# Designing a nanobody against a Cetobacterium phosphatase-domain protein

The target was a Cetobacterium protein containing a phosphotyrosine protein phosphatase I domain. The site comprised a loop, the strand following it and neighbouring strand and helix residues.

Target sequence: MKTIAFVCRGNSFKSIICERFAKELTNDFIIVSAGTNPAEKVNDDGAKIMKAKSLSMSNYKPHSLDELPQNIDYLVKMGCAVECPFVPAKETIDFDMDKYPANTFEEKELIVNLLEKKVKEFIKSITK

Starting nanobody: QVQLQESGGGSVQAGGSLTLSCAASGYTFKITKMGWFRQAPGKENEGVAAIIIDDGRTTYADSVKGRFTISRDNAKDTVYLRMNSLKPEDTAIYYCASLTSIGGTGRYRQYWGQGTQVTVSS

This is the structural model for those sequences.
């Protein structure tokens, strides 16, 4: 069974929400997420947005990179594929999401909607 | 497909120096980043140093800062790891790795060498 890891800085918003979406879309992969500098909890606005989509974040918490499994097939980064620490994986995918502002609730909603689309397209691209 | 060939490993006494080389060949896409990892007996892989090929930015593990230097020779598609002031704790298999763009936006493949042993005795 192949492993997908979603990584961002805090693992409180972008990467952890990707994990939640991916787990909803498939049971065929080991799906995890982590951060280079993990926050203490899931972003409150992110959790509210996901709850409104009926996708609870209550069982999710940020993790550090050293909690990732050793064998990663797909490493998905949010915008630092070259600049961020080198994490062993077969493939690295850059969703290029860090360029979008996240200062307001509405901006976070836009980001979450884009993440849903990117995760759906990504899962479809690696599923036969 | 990228092929990576490490060389320069060996045995030295503590305080000594070694330089590892990693030559890349056989690729049709651009290598964007190269780096070194190490695995000591009973330990997980640890990133040691990396260099971004286009602009030369480098990163180092805290445990090797000030002692190790990564550098590149883009004309030879080769990176080097100069290791000074070696300690017994640096004993490990050292692996070269590359991050290679695979022709699409946002897709990269990682390639790994077979490793070279570095042994530092007291």

All structures and binding outcomes here were computed, not measured. Residues are numbered sequentially along each chain, not by an antibody scheme.

At the start, the binder's CDR3 loop paired backbone to backbone with the target between Lys90 and Asp94, while binder framework residues Phe37 and Trp112 met target Pro88. Each candidate carried binder mutations made on the best design so far, called the reference.

1. Asp54→Glu lengthened an acidic CDR2 residue that had no steady target contact. The candidate scored about level with the reference and was not kept. Glu54 also made no lasting contact, which probably explains the tie, although binder Ile102 now touched target Glu91.

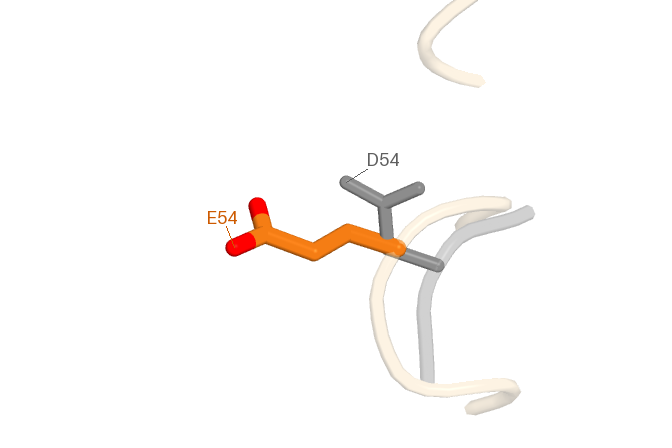
Asp54→Glu, with the old side chain gray and the new one orange; target residues, blue in other close-ups, are too distant to appear. Throughout, dashed lines are the polar contacts of just the one model drawn; only those that persist from model to model count as bonds in the text.

2. Asp54→Glu/Thr59→Phe/Thr100→Val/Tyr108→Glu altered CDR2 and CDR3. Of the old residues, only Tyr108 had steady contacts, lying against target Ala81, Val82 and Thr92 and pairing with Thr92's backbone. Predicted binding was stronger, and this became the reference. Phe59 met target Cys84 and Glu108 kept just the backbone bond, while binder Lys33 lost its hydrogen bonds to the target loop. The new aromatic packing may have helped, but no single mutation could be credited.

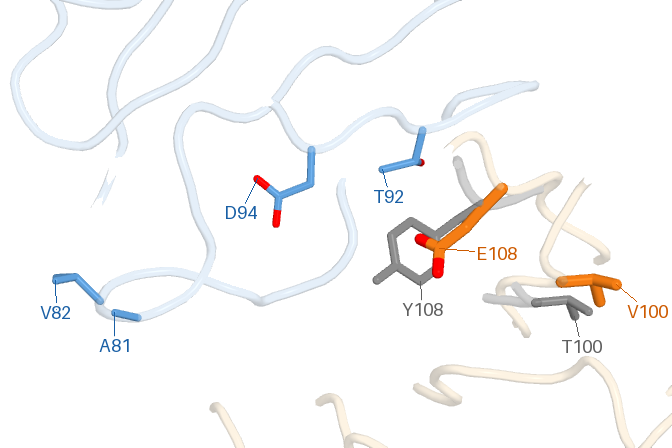
Tyr108→Glu/Thr100→Val, with target Ala81, Val82, Thr92 and Asp94.

3. Leu99→Val/Ile102→Asn/Arg107→His/Glu108→Ser reworked CDR3. Leu99 had touched target Phe86, Ile102 target Glu91, and Glu108 target Thr92; Arg107 had formed a salt bridge with target Glu91 and leaned on Ile93. The candidate scored far below the reference. It could not be placed reliably on the target, so loss of the salt bridge was only one possible cause.

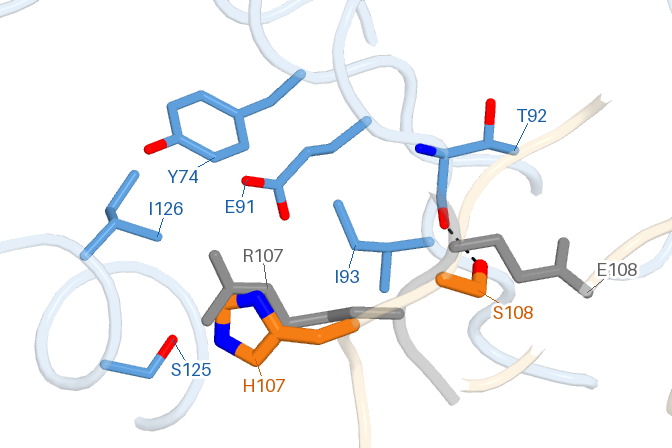
Arg107→His/Glu108→Ser, with target Glu91, Thr92, Ile93 and their neighbours.

4. Glu108→Ser alone changed the CDR3 residue whose backbone paired with target Thr92. Predicted binding was far weaker. Serine preserved that bond, so the contacts did not explain the drop; glutamate's charge may have mattered at longer range.

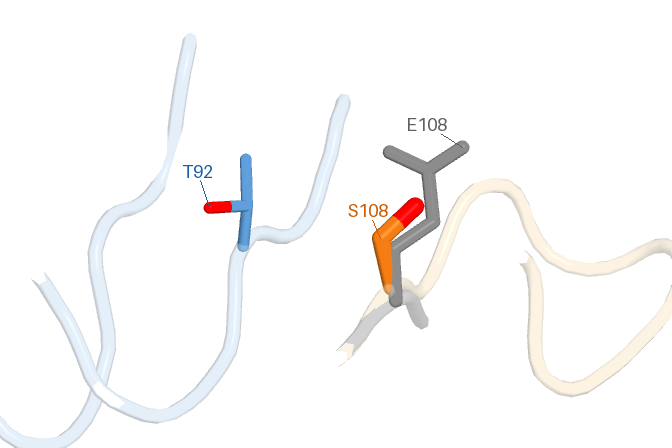
Glu108→Ser beside target Thr92.

5. Glu108→Phe/Arg109→Phe put aromatic rings in place of two CDR3 residues, one paired with target Thr92 and the other salt-bridged to target Glu91. This scored far below the reference. No dependable pose emerged, perhaps because both charges were gone from this stretch.

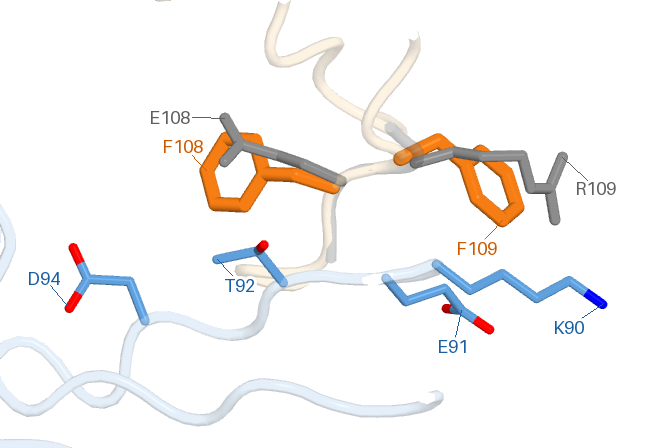
Glu108→Phe/Arg109→Phe, with target Lys90, Glu91, Thr92 and Asp94.

6. Gly35→Phe/Leu99→Met/Gly106→Ser/Arg109→His spanned CDR1 and CDR3. Gly35 had grazed target Phe86, on which Leu99 rested; Gly106 had brushed target Thr92 through Asp94, and Arg109 had bridged to target Glu91. Predicted binding was much weaker, and the binder's placement was uncertain. Crowding near Phe86 or loss of the salt bridge could have been responsible.

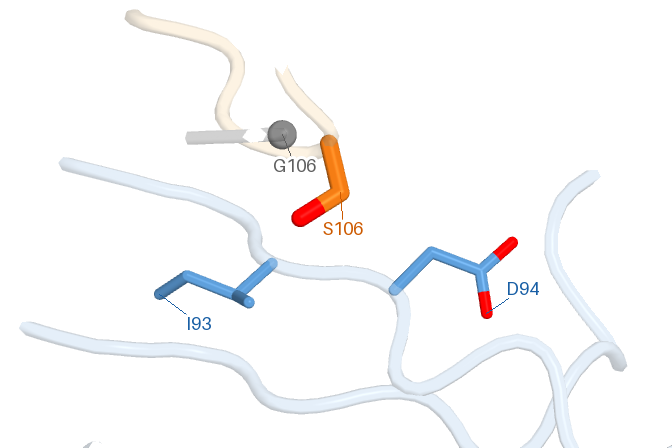
Gly106→Ser near target Ile93 and Asp94.

7. Ala50→Arg/Arg107→Phe replaced a small CDR2 residue lying against target Phe86 and the CDR3 arginine engaging target Glu91 and Ile93. The pair scored far below the reference, with no trustworthy pose. A bulky charge probably suited the nonpolar Phe86 poorly, and phenylalanine cannot form a salt bridge.

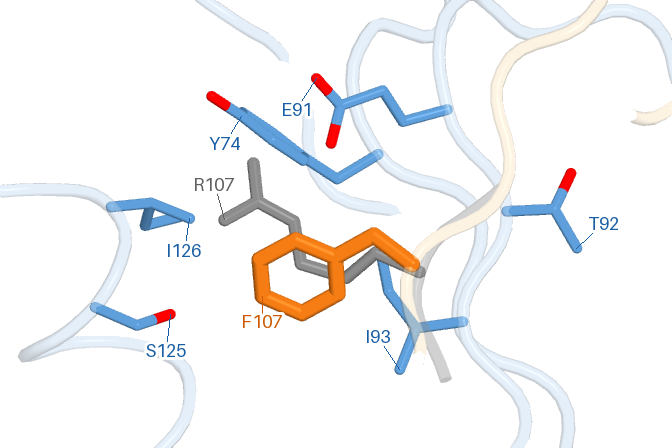
Arg107→Phe laid onto the reference pose, with target Glu91, Ile93 and their neighbours.

8. Lys33→Met removed the charge from a CDR1 side chain resting on target Phe86. The candidate scored above the reference and replaced it. Met33 touched both target Cys84 and Phe86, binder Arg57 gained hydrogen bonds to the backbone of target Cys80 and Ala81, and binder Phe59 reached target Glu83, though some contacts elsewhere were lost. Methionine likely suited this nonpolar patch better than a lysine left without its hydrogen bonds.

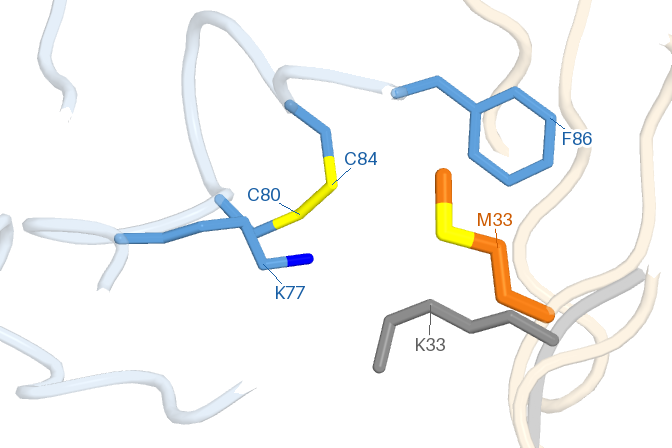
Lys33→Met, with target Lys77, Cys80, Cys84 and Phe86.

9. Glu108→Met put a neutral side chain of similar length on the residue paired with target Thr92. Predicted binding was far weaker. Met108 kept the backbone bond and added packing against Thr92, but binder Arg57 lost its hydrogen bonds to the target loop. Extra packing apparently could not stand in for glutamate.

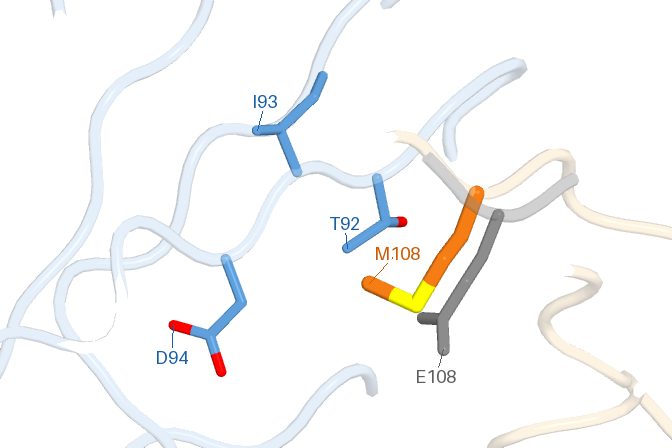
Glu108→Met, with target Thr92, Ile93 and Asp94.

10. Glu108→His placed a polar ring at the same position opposite target Thr92. It scored far below the reference. The backbone bond survived, while binder Met33 lost target Cys84 and binder Phe37 lost target Phe86 and Val87, with some gains elsewhere. Like serine and methionine, histidine lacks a negative charge, a plausible common cause.

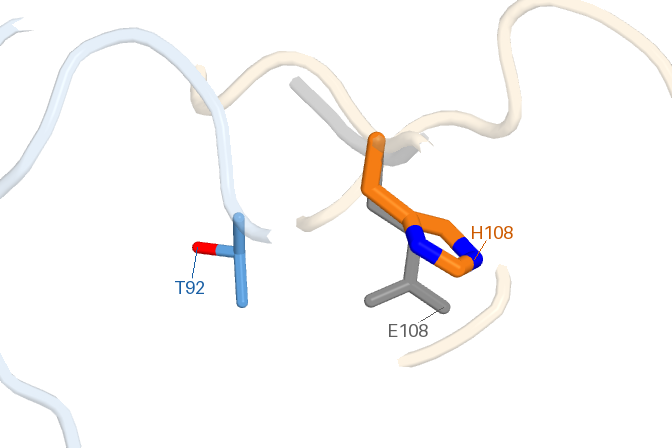
Glu108→His beside target Thr92.

11. Met33→Leu/Gly35→Glu/Arg57→Phe/Arg109→Tyr involved all three CDRs. Met33 had contacted target Cys84 and Phe86, Gly35 had skimmed Phe86, Arg57 had held the backbone of target Cys80 and Ala81, and Arg109 had paired with target Glu91. Predicted binding was much weaker, and no reliable complex emerged. Losing both arginines or placing an acid beside Phe86 may have contributed.

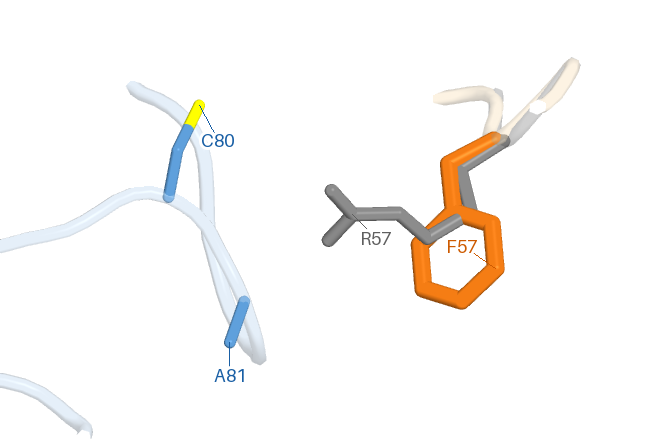
Arg57→Phe laid onto the reference pose, with target Cys80 and Ala81.

12. Gly106→Pro/Arg107→Ser changed a CDR3 glycine lightly touching target Thr92 and Ile93, and the arginine contacting target Glu91 and Ile93. The result scored far below the reference, its pose unresolved. Serine cannot replace the salt bridge, and proline may have distorted the backbone beside the target strand.

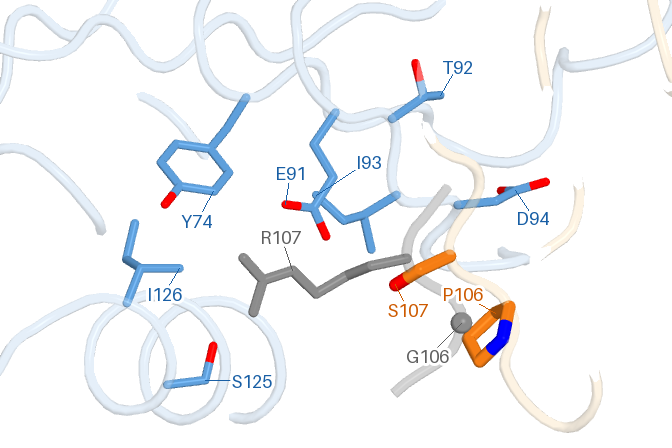
Gly106→Pro/Arg107→Ser, with target Glu91 through Asp94 and their neighbours.

13. Lys30→Ser/Ser101→Pro altered CDR1 and CDR3 residues that had no steady target contact. Predicted binding was stronger, making this the reference. Neither new residue engaged the target, but binder Arg107 now also lay against target Tyr74 and Ile126. Proline might have stiffened CDR3 in a useful shape, though its effect was not separated from that of removing the lysine.

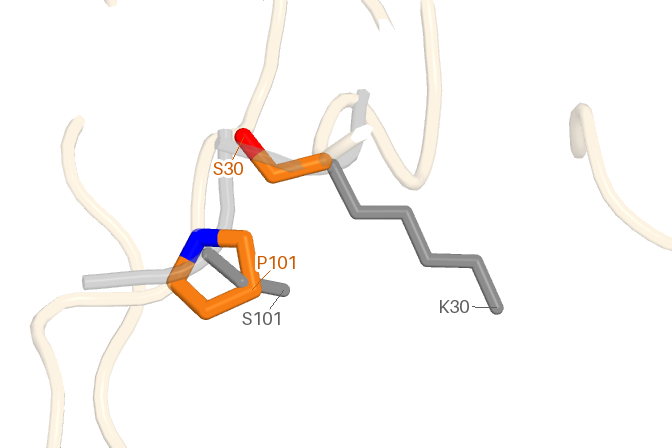
Lys30→Ser/Ser101→Pro, with no target residue near enough to draw.

14. Leu99→Pro/Ile102→Phe/Arg107→Leu/Glu108→Thr made CDR3 less polar. Leu99 had grazed target Lys77 and Thr92, Ile102 had touched target Glu91, and Glu108 had paired with target Thr92. Arg107 had engaged target Tyr74, Glu91, Ile93, Ser125 and Ile126. The candidate scored far below the reference and had no convincing pose. Removing Arg107 and Glu108 was a likely cause, though the other mutations could have contributed.

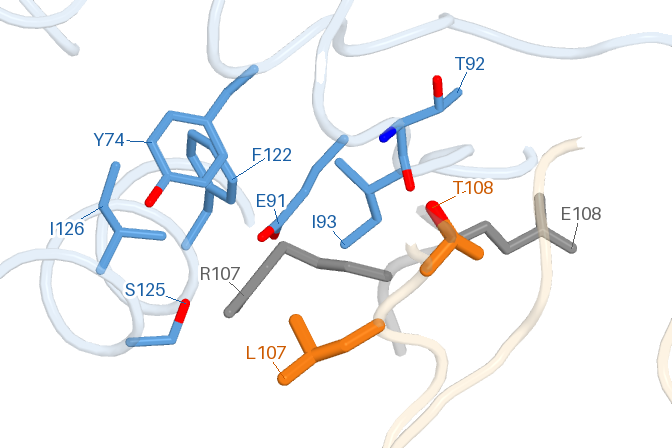
Arg107→Leu/Glu108→Thr laid onto the reference pose, with target Tyr74, Glu91, Thr92, Ile126 and their neighbours.

15. Met33→Thr/Ala50→Val/Phe59→Pro/Gly106→Asp changed three residues that together covered target Glu83, Cys84 and Phe86, plus a glycine just reaching target Ile93. Predicted binding was far weaker. Val50 and Pro59 met target Val82 and Asp106 rested on Ile93, but Thr33 made no steady contact and binder Phe37 lost target Val87 and Pro88. The shorter side chains at 33 and 59 probably covered the loop less well.

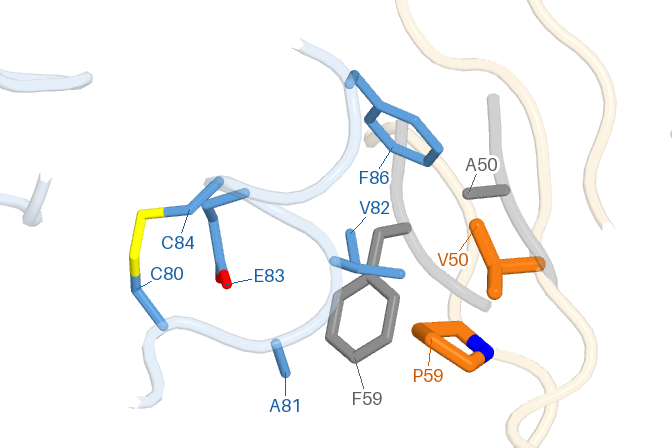
Ala50→Val/Phe59→Pro, with target Cys80 through Cys84 and Phe86.

16. Arg57→Gly/Phe59→Leu replaced the CDR2 arginine bonded to the backbone of target Cys80 and Ala81, and the ring lying on target Glu83 and Cys84. This scored far below the reference. Neither new residue held the target, and the pose shifted: binder Met33 lost its packing, and binder Glu44 approached the like-charged target Asp66. The original pair may have anchored this side of the interface.

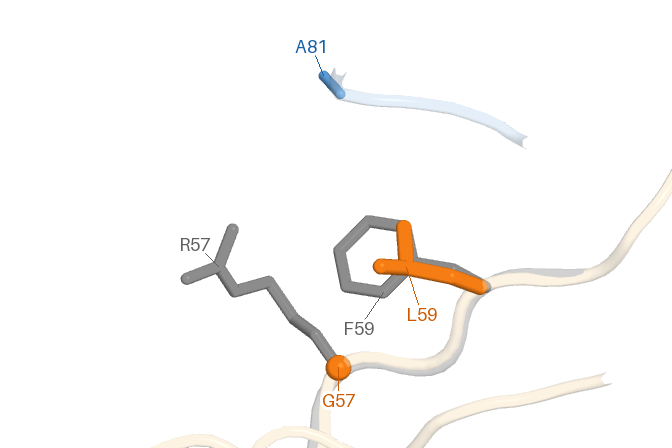
Arg57→Gly/Phe59→Leu near target Ala81, with the old binder laid onto the new pose.

The best design was candidate 13, which scored far above the start and had a confidently predicted interface. It carried Lys30→Ser/Lys33→Met/Asp54→Glu/Thr59→Phe/Thr100→Val/Ser101→Pro/Tyr108→Glu.

Final sequence: QVQLQESGGGSVQAGGSLTLSCAASGYTFSITMMGWFRQAPGKENEGVAAIIIEDGRTFYADSVKGRFTISRDNAKDTVYLRMNSLKPEDTAIYYCASLVPIGGTGRERQYWGQGTQVTVSS

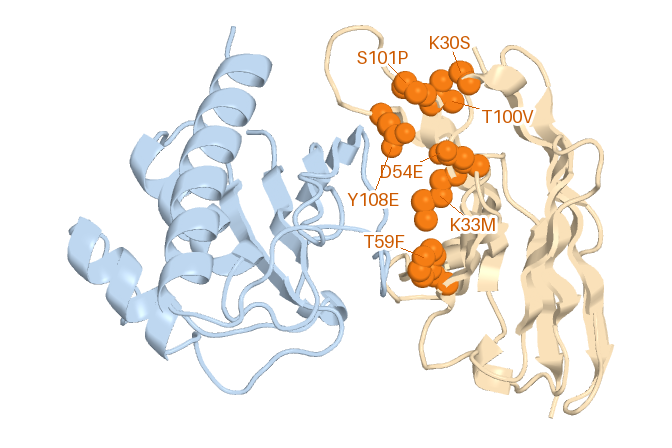
The final complex, with the target pale blue, the binder pale orange and side chains differing from the start as orange spheres.

Over the target loop from Cys84 to Pro88, the predictions favored nonpolar cover, supplied by binder Met33, Phe37, Ala50, Phe59 and Trp112. Methionine in place of lysine at 33 was the only gain traced to one mutation. Beside this patch, binder Arg57 offered hydrogen bonds to the target backbone.

Along the target strand, they favored backbone pairing through binder Glu108 and Gln110, with arginines at binder positions 107 and 109 meeting target Glu91. Glutamate at 108 scored far above serine, methionine and histidine, although its contacts did not reveal why.

The changes to avoid, by these predictions, were those replacements of Glu108 and, less certainly because they were only tested in combinations, removing the interface arginines, shrinking binder Phe59, or putting large or charged side chains at binder positions 35 and 50 next to target Phe86.